# Substitutions in a nanobody designed against an Rrf2 family regulator

The target is an Rrf2 family transcriptional regulator from Cytophagales.

Target sequence, possibly one domain of the protein: MLSKSCGYAIRGTVYLALKIPENRKVGIQELADALDVPLHFMGKIMQNLARCEIVNSTKGPHGGFFLQQTALATPVIALVEAIDGLDVFRRCALNLPNCSESNPCSLHKLIAPHRKKIYQLLCQRTVRDLMADVQSGRTNLREGALPDLS

Starting nanobody, numbered sequentially rather than by an antibody scheme: QVQLVESGGGLVQAGDSLRLACAASGITSNILVYGWFRQAPGKEREYIARIFKESGFAYYADSVKGRYTISRDNAKNTAYLQMNSLKPEDTANYYCAAVVRLDDDEEGELTDYWGQGTQVTVSS

Predicted starting complex, target first:
């Protein structure tokens, strides 16, 4: 459902959240290494998040990315919107061009309620919630998706 | 391809409230985020708030948290900034911005558009 870029954006943001106590900027190379993502790709993802004010950045050779404490309240849906947009929650399961609530395909009625529940979940979960789950070991962002496992 | 026009600025006294509007025109369907920034004379432009157009989630700078509210009306393609408990330090030119996703770039390239600004002056 969520793109690979969106997954990296979420994991990258949680990584920055974990580094808040260190009170430092995180370079793009450190992010790329931690997430096992090509440097250019990671750079584009983080620049887009900064443009949306989800993460903070500083320019120059000593620049980098960081989160302020207030960014921990960012809902996960905002990360999804910034990277993928929200059309994924309305997209036809059969890829029919005119499938919608007003013109449903045969699977639309079965799938639409589940997409709505997923959307609501992502609205309710925050960066803080994901950070806490990772720190406690209670859950993963996805199956086997801890930074050291990917 | 997106044009932004701010309105609602003016002269007010400390403690007053003021509501700014930012009307968007052009290819507004590509707008991802509305934002408000301000710039006092001789100072750097300061981020204030942003709101995601589709979801409506809003974010605020610490300097205005609790006093300002950003909102939008997608039917009117307009973003708003409600400013309460204004202080002389809030005196600035206030700019609306829009973050736009480029249709021709499937890699998710984003760009910014800016309004001309509207002046807010808060006297003590």
């Amino acid at each position: 459902m969520l793109s690979k870029s969106c997954g990296y954006a979420i994991r990258g943001t949680v990584y920055l959240a974990l580094k808040i106590p260190e009170n430092r900027k995180v370079g793009i190379q450190e992010l790329a290494d931690a997430l096992d993502v090509p440097l250019h790709f990671m750079g584009k993802i983080m620049q887009n998040l900064a443009r949306c004010e989800i993460v903070n950045s500083t320019k120059g050779p000593h620049g980098g990315f960081f989160l302020q404490q207030t960014a921990l309240a960012t809902p996960v849906i905002a990360l999804v919107e910034a990277i993928d947009g929200l059309d994924v929650f309305r997209r036809c399961a059969l890829n029919l061009p005119n499938c919608s609530e007003s013109n449903p395909c045969s699977l639309h009625k079965l799938i639409a309620p589940h997409r709505k529940k997923i959307y609501q979940l992502l609205c309710q979960r925050t960066v803080r919630d994901l950070m806490a789950d990772v720190q406690s070991g209670r859950t993963n962002l996805r199956e086997g998706a801890l930074p050291d496992l990917s | 391809q997106v044009q932004l026009v701010e309105s609602g600025g003016g002269l007010v006294q400390a403690g007053d409230s003021l509501r700014l509007a930012c009307a968007a025109s052009g290819i507004t369907s590509n707008i991802l985020v509305y934002g408000w920034f301000r710039q006092a004379p001789g100072k750097e432009r300061e981020y204030i708030a942003r709101i995601f157009k589709e979801s409506g989630f809003a974010y605020y700078a610490d300097s205005v948290k609790g006093r300002y509210t950003i909102s939008r009306d997608n039917a009117k393609n307009t973003a708003y900034l409600q400013m309460n408990s204004l202080k002389p330090e809030d005196t600035a030119n206030y700019y609306c911005a829009a973050v736009v996703r480029l249709d021709d770039d499937e890699e998710g390239e984003l760009t910014d558009y800016w309004g001309q600004g509207t002046q807010v002056t808060v006297s003590s």

Every structure and outcome here comes from computation, so gains and losses describe predictions and not measured affinities.

## 1. F52Y

F52Y, in CDR2 of the nanobody, gave a large predicted loss against the starting design, which served as the first template. F52 had rested against a mostly nonpolar patch formed by target C52, I54, A78, E81 and A82. With tyrosine, the model could not place the nanobody reliably. The added hydroxyl may have been hard to accommodate there, since a buried polar group needs both room and a partner.

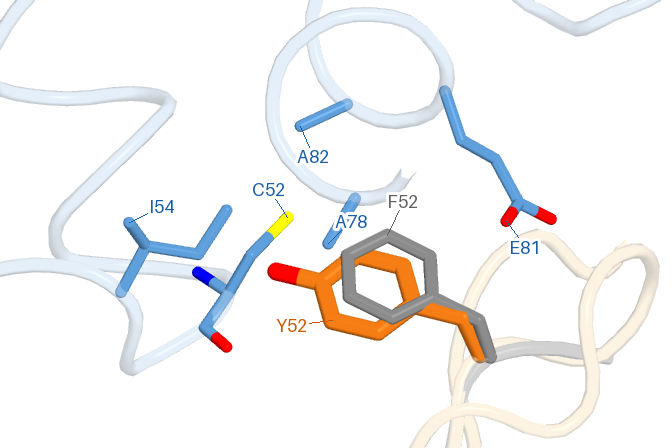
F52Y is overlaid on the template's pose near target C52, I54, A78, E81 and A82, with the old side chain gray, the new one orange and target residues blue. The close-ups each come from a single predicted structure, whose polar contacts are dashed; the text follows the consensus of the predictions, so the two can differ.

## 2. L32A+T111V

L32A+T111V produced a predicted gain and became the template. In CDR1, L32 had leaned on target E81 and A82, whereas alanine only grazed E81. In CDR3, T111 had brushed target R51, and valine made no lasting contact. Elsewhere, binder E54 settled against target E81, while binder R101 lost its hydrogen bond to the target's A82 backbone. These contacts do not readily explain the gain, and neither substitution was tested alone.

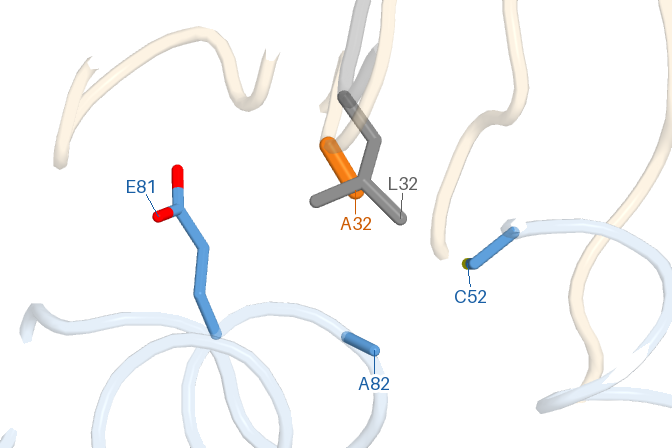
L32A is shown beside target C52, E81 and A82.

## 3. E54L+L110Y+D112W

With E54L+L110Y+D112W, the nanobody was far less likely to bind, by the model. In the template, CDR2 residue E54 formed a salt bridge with target R90, lay against E81 and L86, and hydrogen-bonded to E81 through its backbone. In CDR3, L110 touched target N48 and D112 paired with target R51. The variant had no dependable binding position. Removing the charge pairs or adding bulky rings could each have contributed.

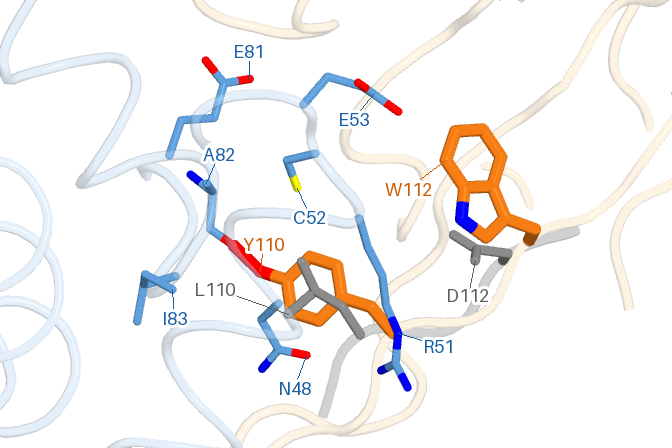
L110Y and D112W appear with target residues including N48, R51, C52 and E53.

## 4. R50F

R50F was computed to be strongly unfavorable. R50, in CDR2, had hydrogen-bonded to the backbone of target C52 and lain alongside target E53, and without it the model found no convincing arrangement. Arginine offers a flexible chain with a positive, hydrogen-donating tip, which suits a backbone carbonyl next to an acidic residue. Phenylalanine offers neither charge nor donor, a plausible reason for the loss.

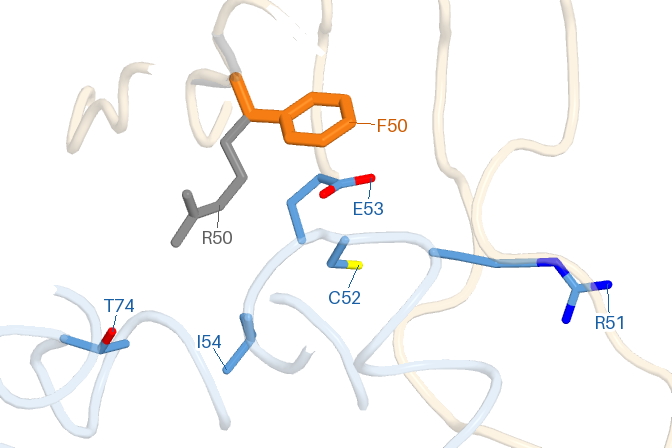
R50F is superimposed on the template's pose near target R51, C52, E53, I54 and T74.

## 5. E54K+Y59T+R101I

A large predicted loss followed E54K+Y59T+R101I. Binder Y59, in CDR2, had hydrogen-bonded to target T70 and the A71 backbone. Binder R101, in CDR3, had bonded to the target's E81 backbone and rested on G85. The variant's placement was uncertain, and each change offered a possible cause. Lysine would put a positive charge near target R90, threonine has much less reach than tyrosine, and isoleucine has no side-chain donor.

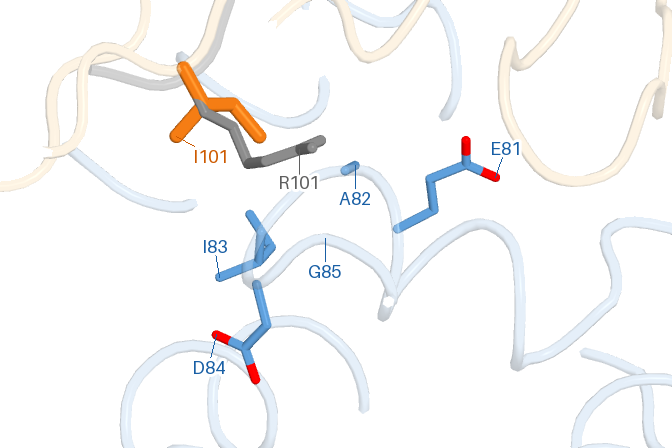
R101I is set on the template's pose beside the target stretch from E81 to G85.

## 6. S55E+F57L

The CDR2 pair S55E+F57L made binding much less likely, by the model. S55 had hydrogen-bonded to target E81 through both its backbone and its side chain, while F57 covered target T74 and P75. No trustworthy complex emerged. Glutamate would replace a small donor with a negative charge beside another carboxylate, and leucine would give up a flat ring suited to lying against proline. Their effects could not be separated.

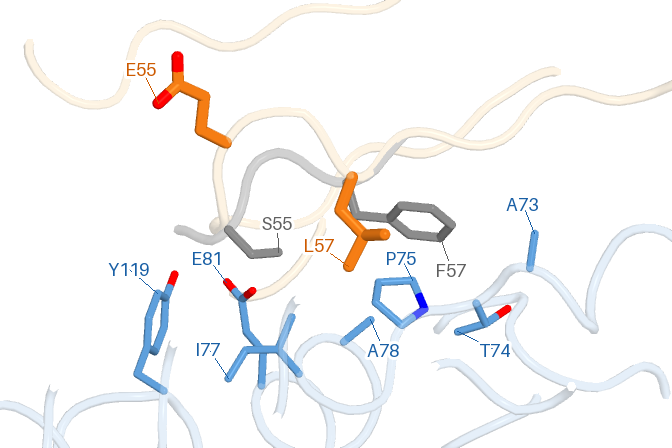
S55E and F57L are overlaid on the template's pose, with target T74, P75, I77, A78 and E81 among the residues drawn.

## 7. R50K+F52Y

R50K+F52Y was computed to be unfavorable, although a bound pose survived. Binder K50 kept the hydrogen bond to the target's C52 backbone and added one to the E53 backbone. Binder Y52 met target I54, A78, E81 and A82, just as phenylalanine had. The missing contacts lay elsewhere: binder V33 left target C52, binder E54 no longer pressed against target E81, and binder G108 lost its backbone bond to target N48.

Tyrosine could therefore fit at position 52 in this background, which argues against a simple clash in the first variant. It may instead have disturbed the wider fit, though the lysine could also have done so.

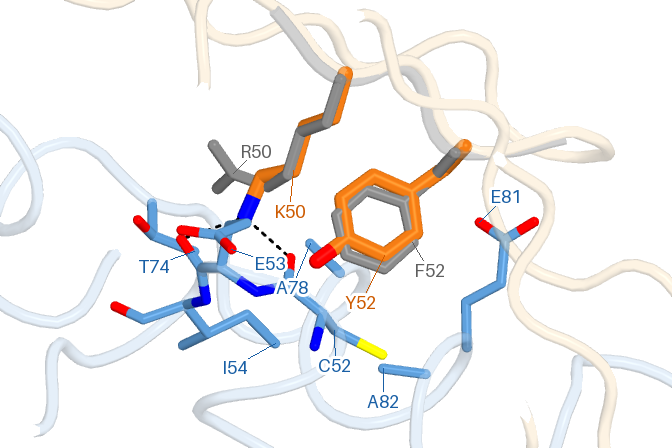
R50K and F52Y are shown with target C52, E53, I54, T74, A78, E81 and A82.

## 8. R50L+R101V

For R50L+R101V, the predicted loss was large, and the model could not settle on a complex. Both arginines had donated hydrogen bonds to the target's backbone, R50 at C52 and R101 at E81. Leucine and valine are shorter and nonpolar, so neither side chain could take over that role. The result agreed with R50F but did not establish how much R101V contributed.

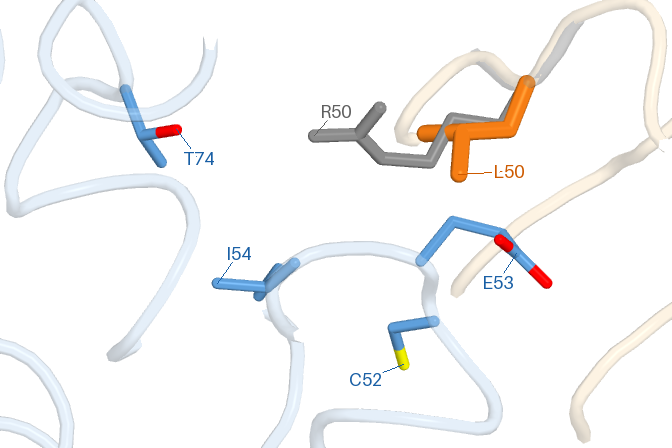
R50L is placed on the template's pose near target C52, E53, I54 and T74.

## 9. R50W

R50W left the nanobody less likely to bind, by the model. Tryptophan lay against target C52 and E53 but did not reproduce arginine's hydrogen bond to the C52 backbone. Binder Y59 also exchanged its bond to target T70 for one to T74 and gained contact with target I54. The loss was milder than with phenylalanine, perhaps because the broader ring recovered some packing, but surface contact did not appear to replace arginine's charge and hydrogen bonding.

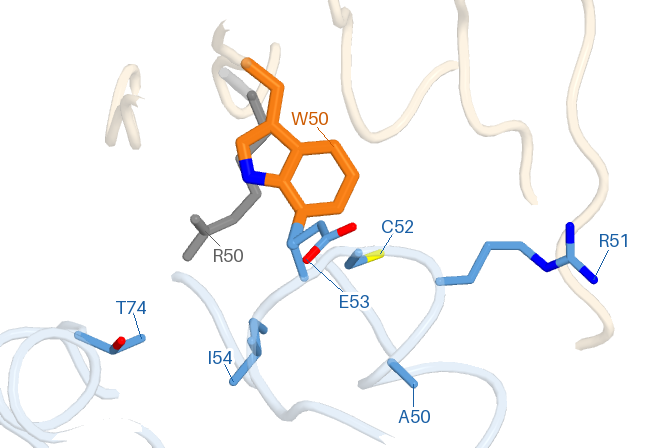
R50W appears with target A50, R51, C52, E53, I54 and T74.

## 10. F52Y+S55F+L110Y

The model rated F52Y+S55F+L110Y as strongly unfavorable and gave it no reliable pose. S55F removed the hydroxyl that had bonded to target E81, and L110Y enlarged the side chain against target N48. F52Y had already produced a large loss by itself in the starting design, so this variant said little about the other two substitutions.

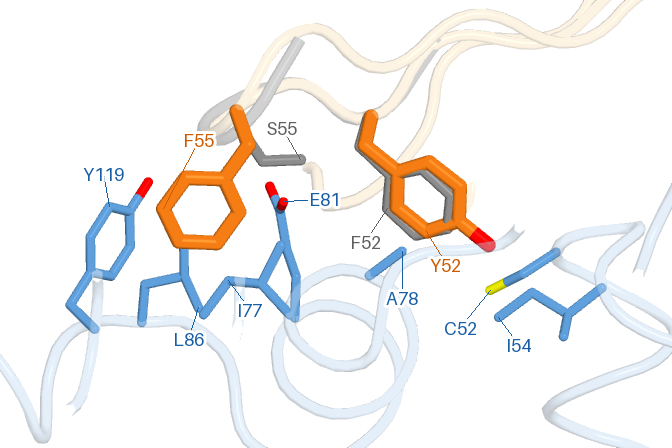
F52Y and S55F are superimposed on the template's pose near target residues including C52, I54, A78, E81 and L86.

## 11. G108A

G108A, in CDR3, was computed to be essentially neutral, and the template was kept. Glycine had made a backbone hydrogen bond to target N48, whereas alanine only skimmed target K44 and N48. Binder Y59 also lost its bond to target T70. Neither bond seemed essential, a reminder that a contact visible in a model need not contribute much.

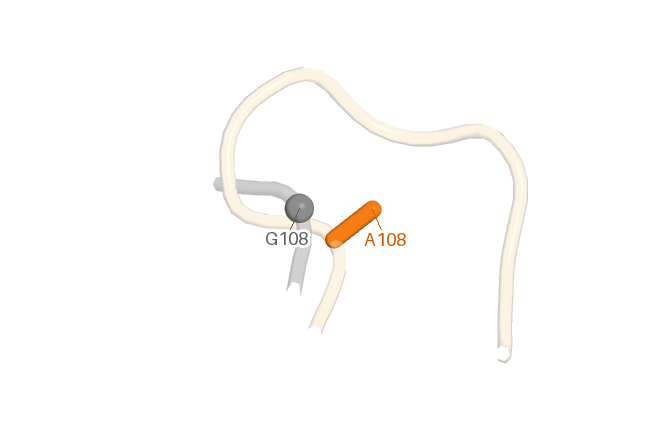
G108A is shown with no target residue close enough to be drawn.

## 12. A32F+E54L+R101L

A32F+E54L+R101L brought a large predicted loss. Phenylalanine put bulk back where binder A32 had only grazed target E81. The leucines removed the side chains that formed the salt bridge to target R90 and the hydrogen bond to the target's E81 backbone. The binding position became uncertain, plausibly because this polar part of the target was offered nonpolar replacements, though no single substitution could be blamed.

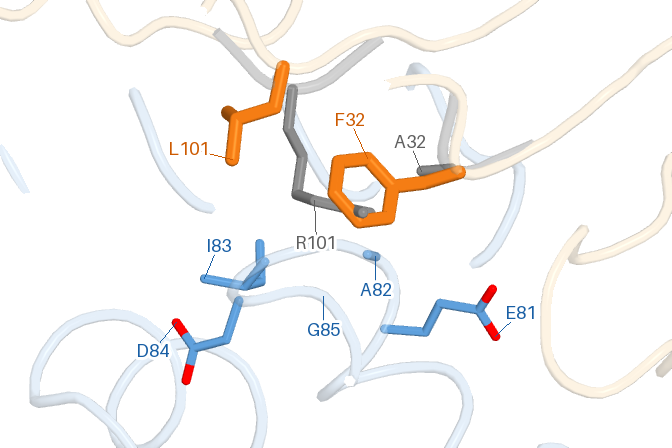
A32F and R101L are overlaid on the template's pose beside target E81, A82, I83, D84 and G85.

## 13. R101L

On its own, R101L made the nanobody far less likely to bind, by the model, and left it without a credible pose. Arginine had reached the backbone of target E81 and lain against G85, near the end of a helix. Exposed carbonyls at such a site welcome a positive hydrogen-bond donor, which leucine cannot supply. Losing R101 may thus have been enough to explain the earlier variants carrying isoleucine, valine or leucine here.

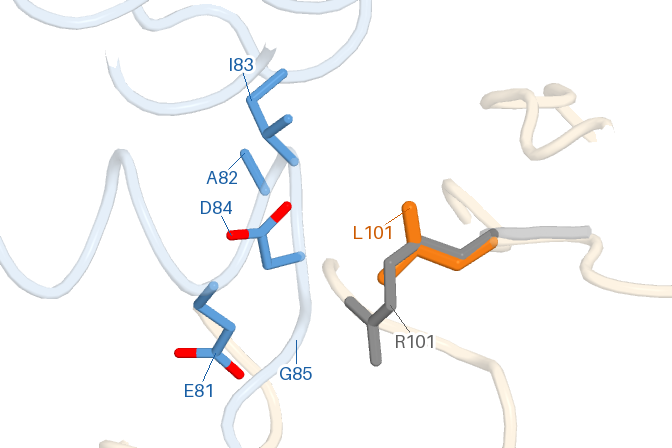
R101L is set on the template's pose next to target residues E81 through G85.

## 14. E54H+G108Y

The outcome of E54H+G108Y was a predicted loss. Binder H54 preserved the backbone bond to target E81 and the contacts with E81 and L86, but not the salt bridge to R90. Binder Y108 made only glancing contact with target K44, N48 and I83, in place of glycine's bond to N48, and binder Y59 switched its bond from target T70 to T74. Because G108A had shed the N48 bond without penalty, the missing salt bridge was a reasonable suspect, although tyrosine's bulk could also have mattered.

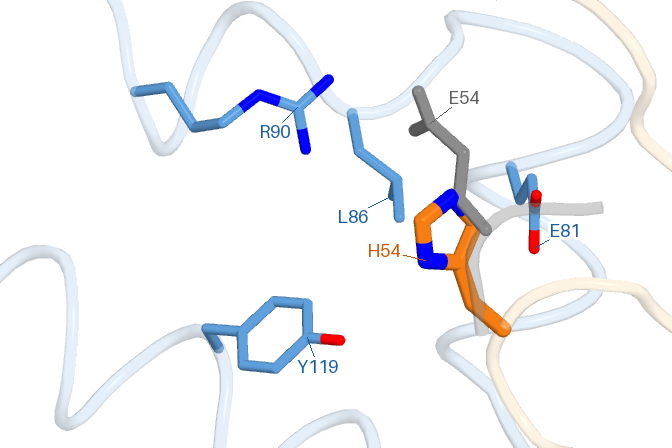
E54H is shown with target E81, L86, R90 and Y119.

## 15. D112K

The charge reversal D112K was computed to be favorable, and this variant became the template. Aspartate had formed a salt bridge with target R51. Lysine still lay against R51, but now hydrogen-bonded to its backbone and formed a salt bridge with target E53. Binder E54 meanwhile lost its packing against target E81. The longer, positive side chain apparently found a better set of partners, showing that an existing salt bridge need not be the best use of a position.

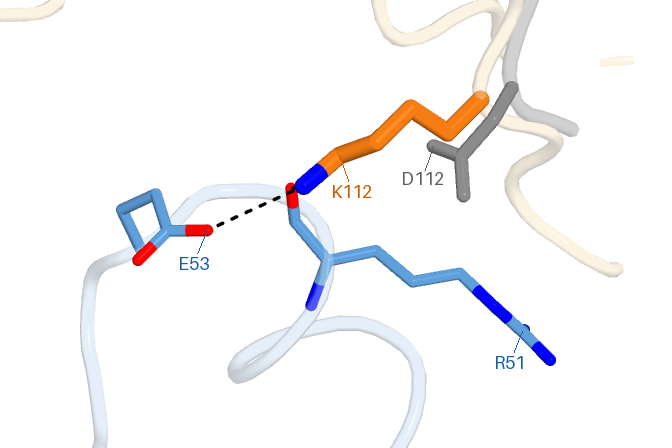
D112K appears beside target R51 and E53.

## 16. F52T+D105G+E109T

F52T+D105G+E109T yielded a predicted gain and was carried forward. Binder F52 had contacted target I54, A78, E81 and A82, while threonine touched only A78. In CDR3, neither D105 nor G105 engaged the target consistently, and T109 traded glutamate's salt bridge with target R51 for a hydrogen bond to target K44. Binder Y59 gained packing against target A71.

An aromatic ring at position 52 was evidently dispensable in this combination. A smaller side chain or a more flexible, less acidic CDR3 might have eased the fit, but no substitution could be credited individually.

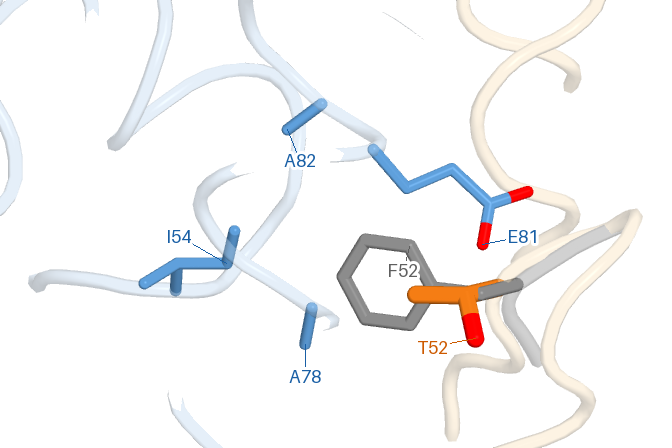
F52T is shown with target I54, A78, E81 and A82.

## What the predictions favor for this target

The best design combined L32A+T111V, D112K and F52T+D105G+E109T. It had a confidently modelled interface and a large predicted gain over the starting nanobody.

Final sequence: QVQLVESGGGLVQAGDSLRLACAASGITSNIAVYGWFRQAPGKEREYIARITKESGFAYYADSVKGRYTISRDNAKNTAYLQMNSLKPEDTANYYCAAVVRLDDGEEGTLVKYWGQGTQVTVSS

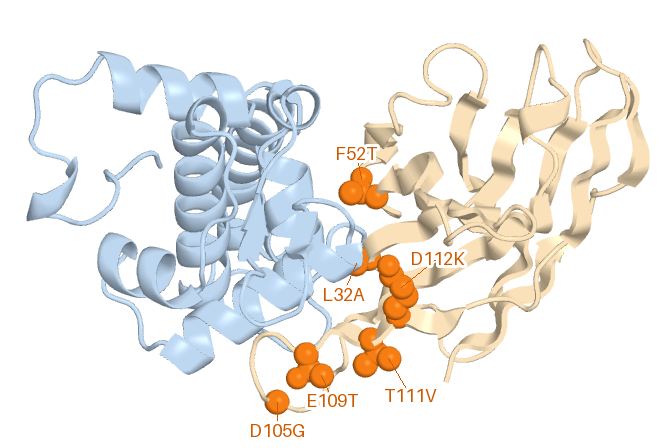
The whole final complex is shown with the target pale blue, the nanobody pale orange and the side chains that differ from the start as orange spheres.

The predictions most clearly favor long, positive hydrogen-bond donors at three binder positions: R50 at the backbone of target C52 and E53, R101 at the backbone of target E81, and K112 at target R51 and E53. Each was supported by a single-substitution variant.

With less certainty, they favor keeping acidic E54 opposite target R90 and the small donor S55 at target E81. The same holds for aromatic F57 over target P75, I77 and C123, Y59 beside target T70 and A71, and L110 against target N48. These were changed only in combinations, all of them predicted losses. Small side chains at binder positions 32 and 52, and threonine at 109 near target K44, accompanied predicted gains, while position 108 tolerated alanine.

The predictions argue against tyrosine at binder position 52, against nonpolar or aromatic replacements for R50 and R101, and, more tentatively, against exchanging the polar contacts around target E81 and R90 for hydrophobic bulk.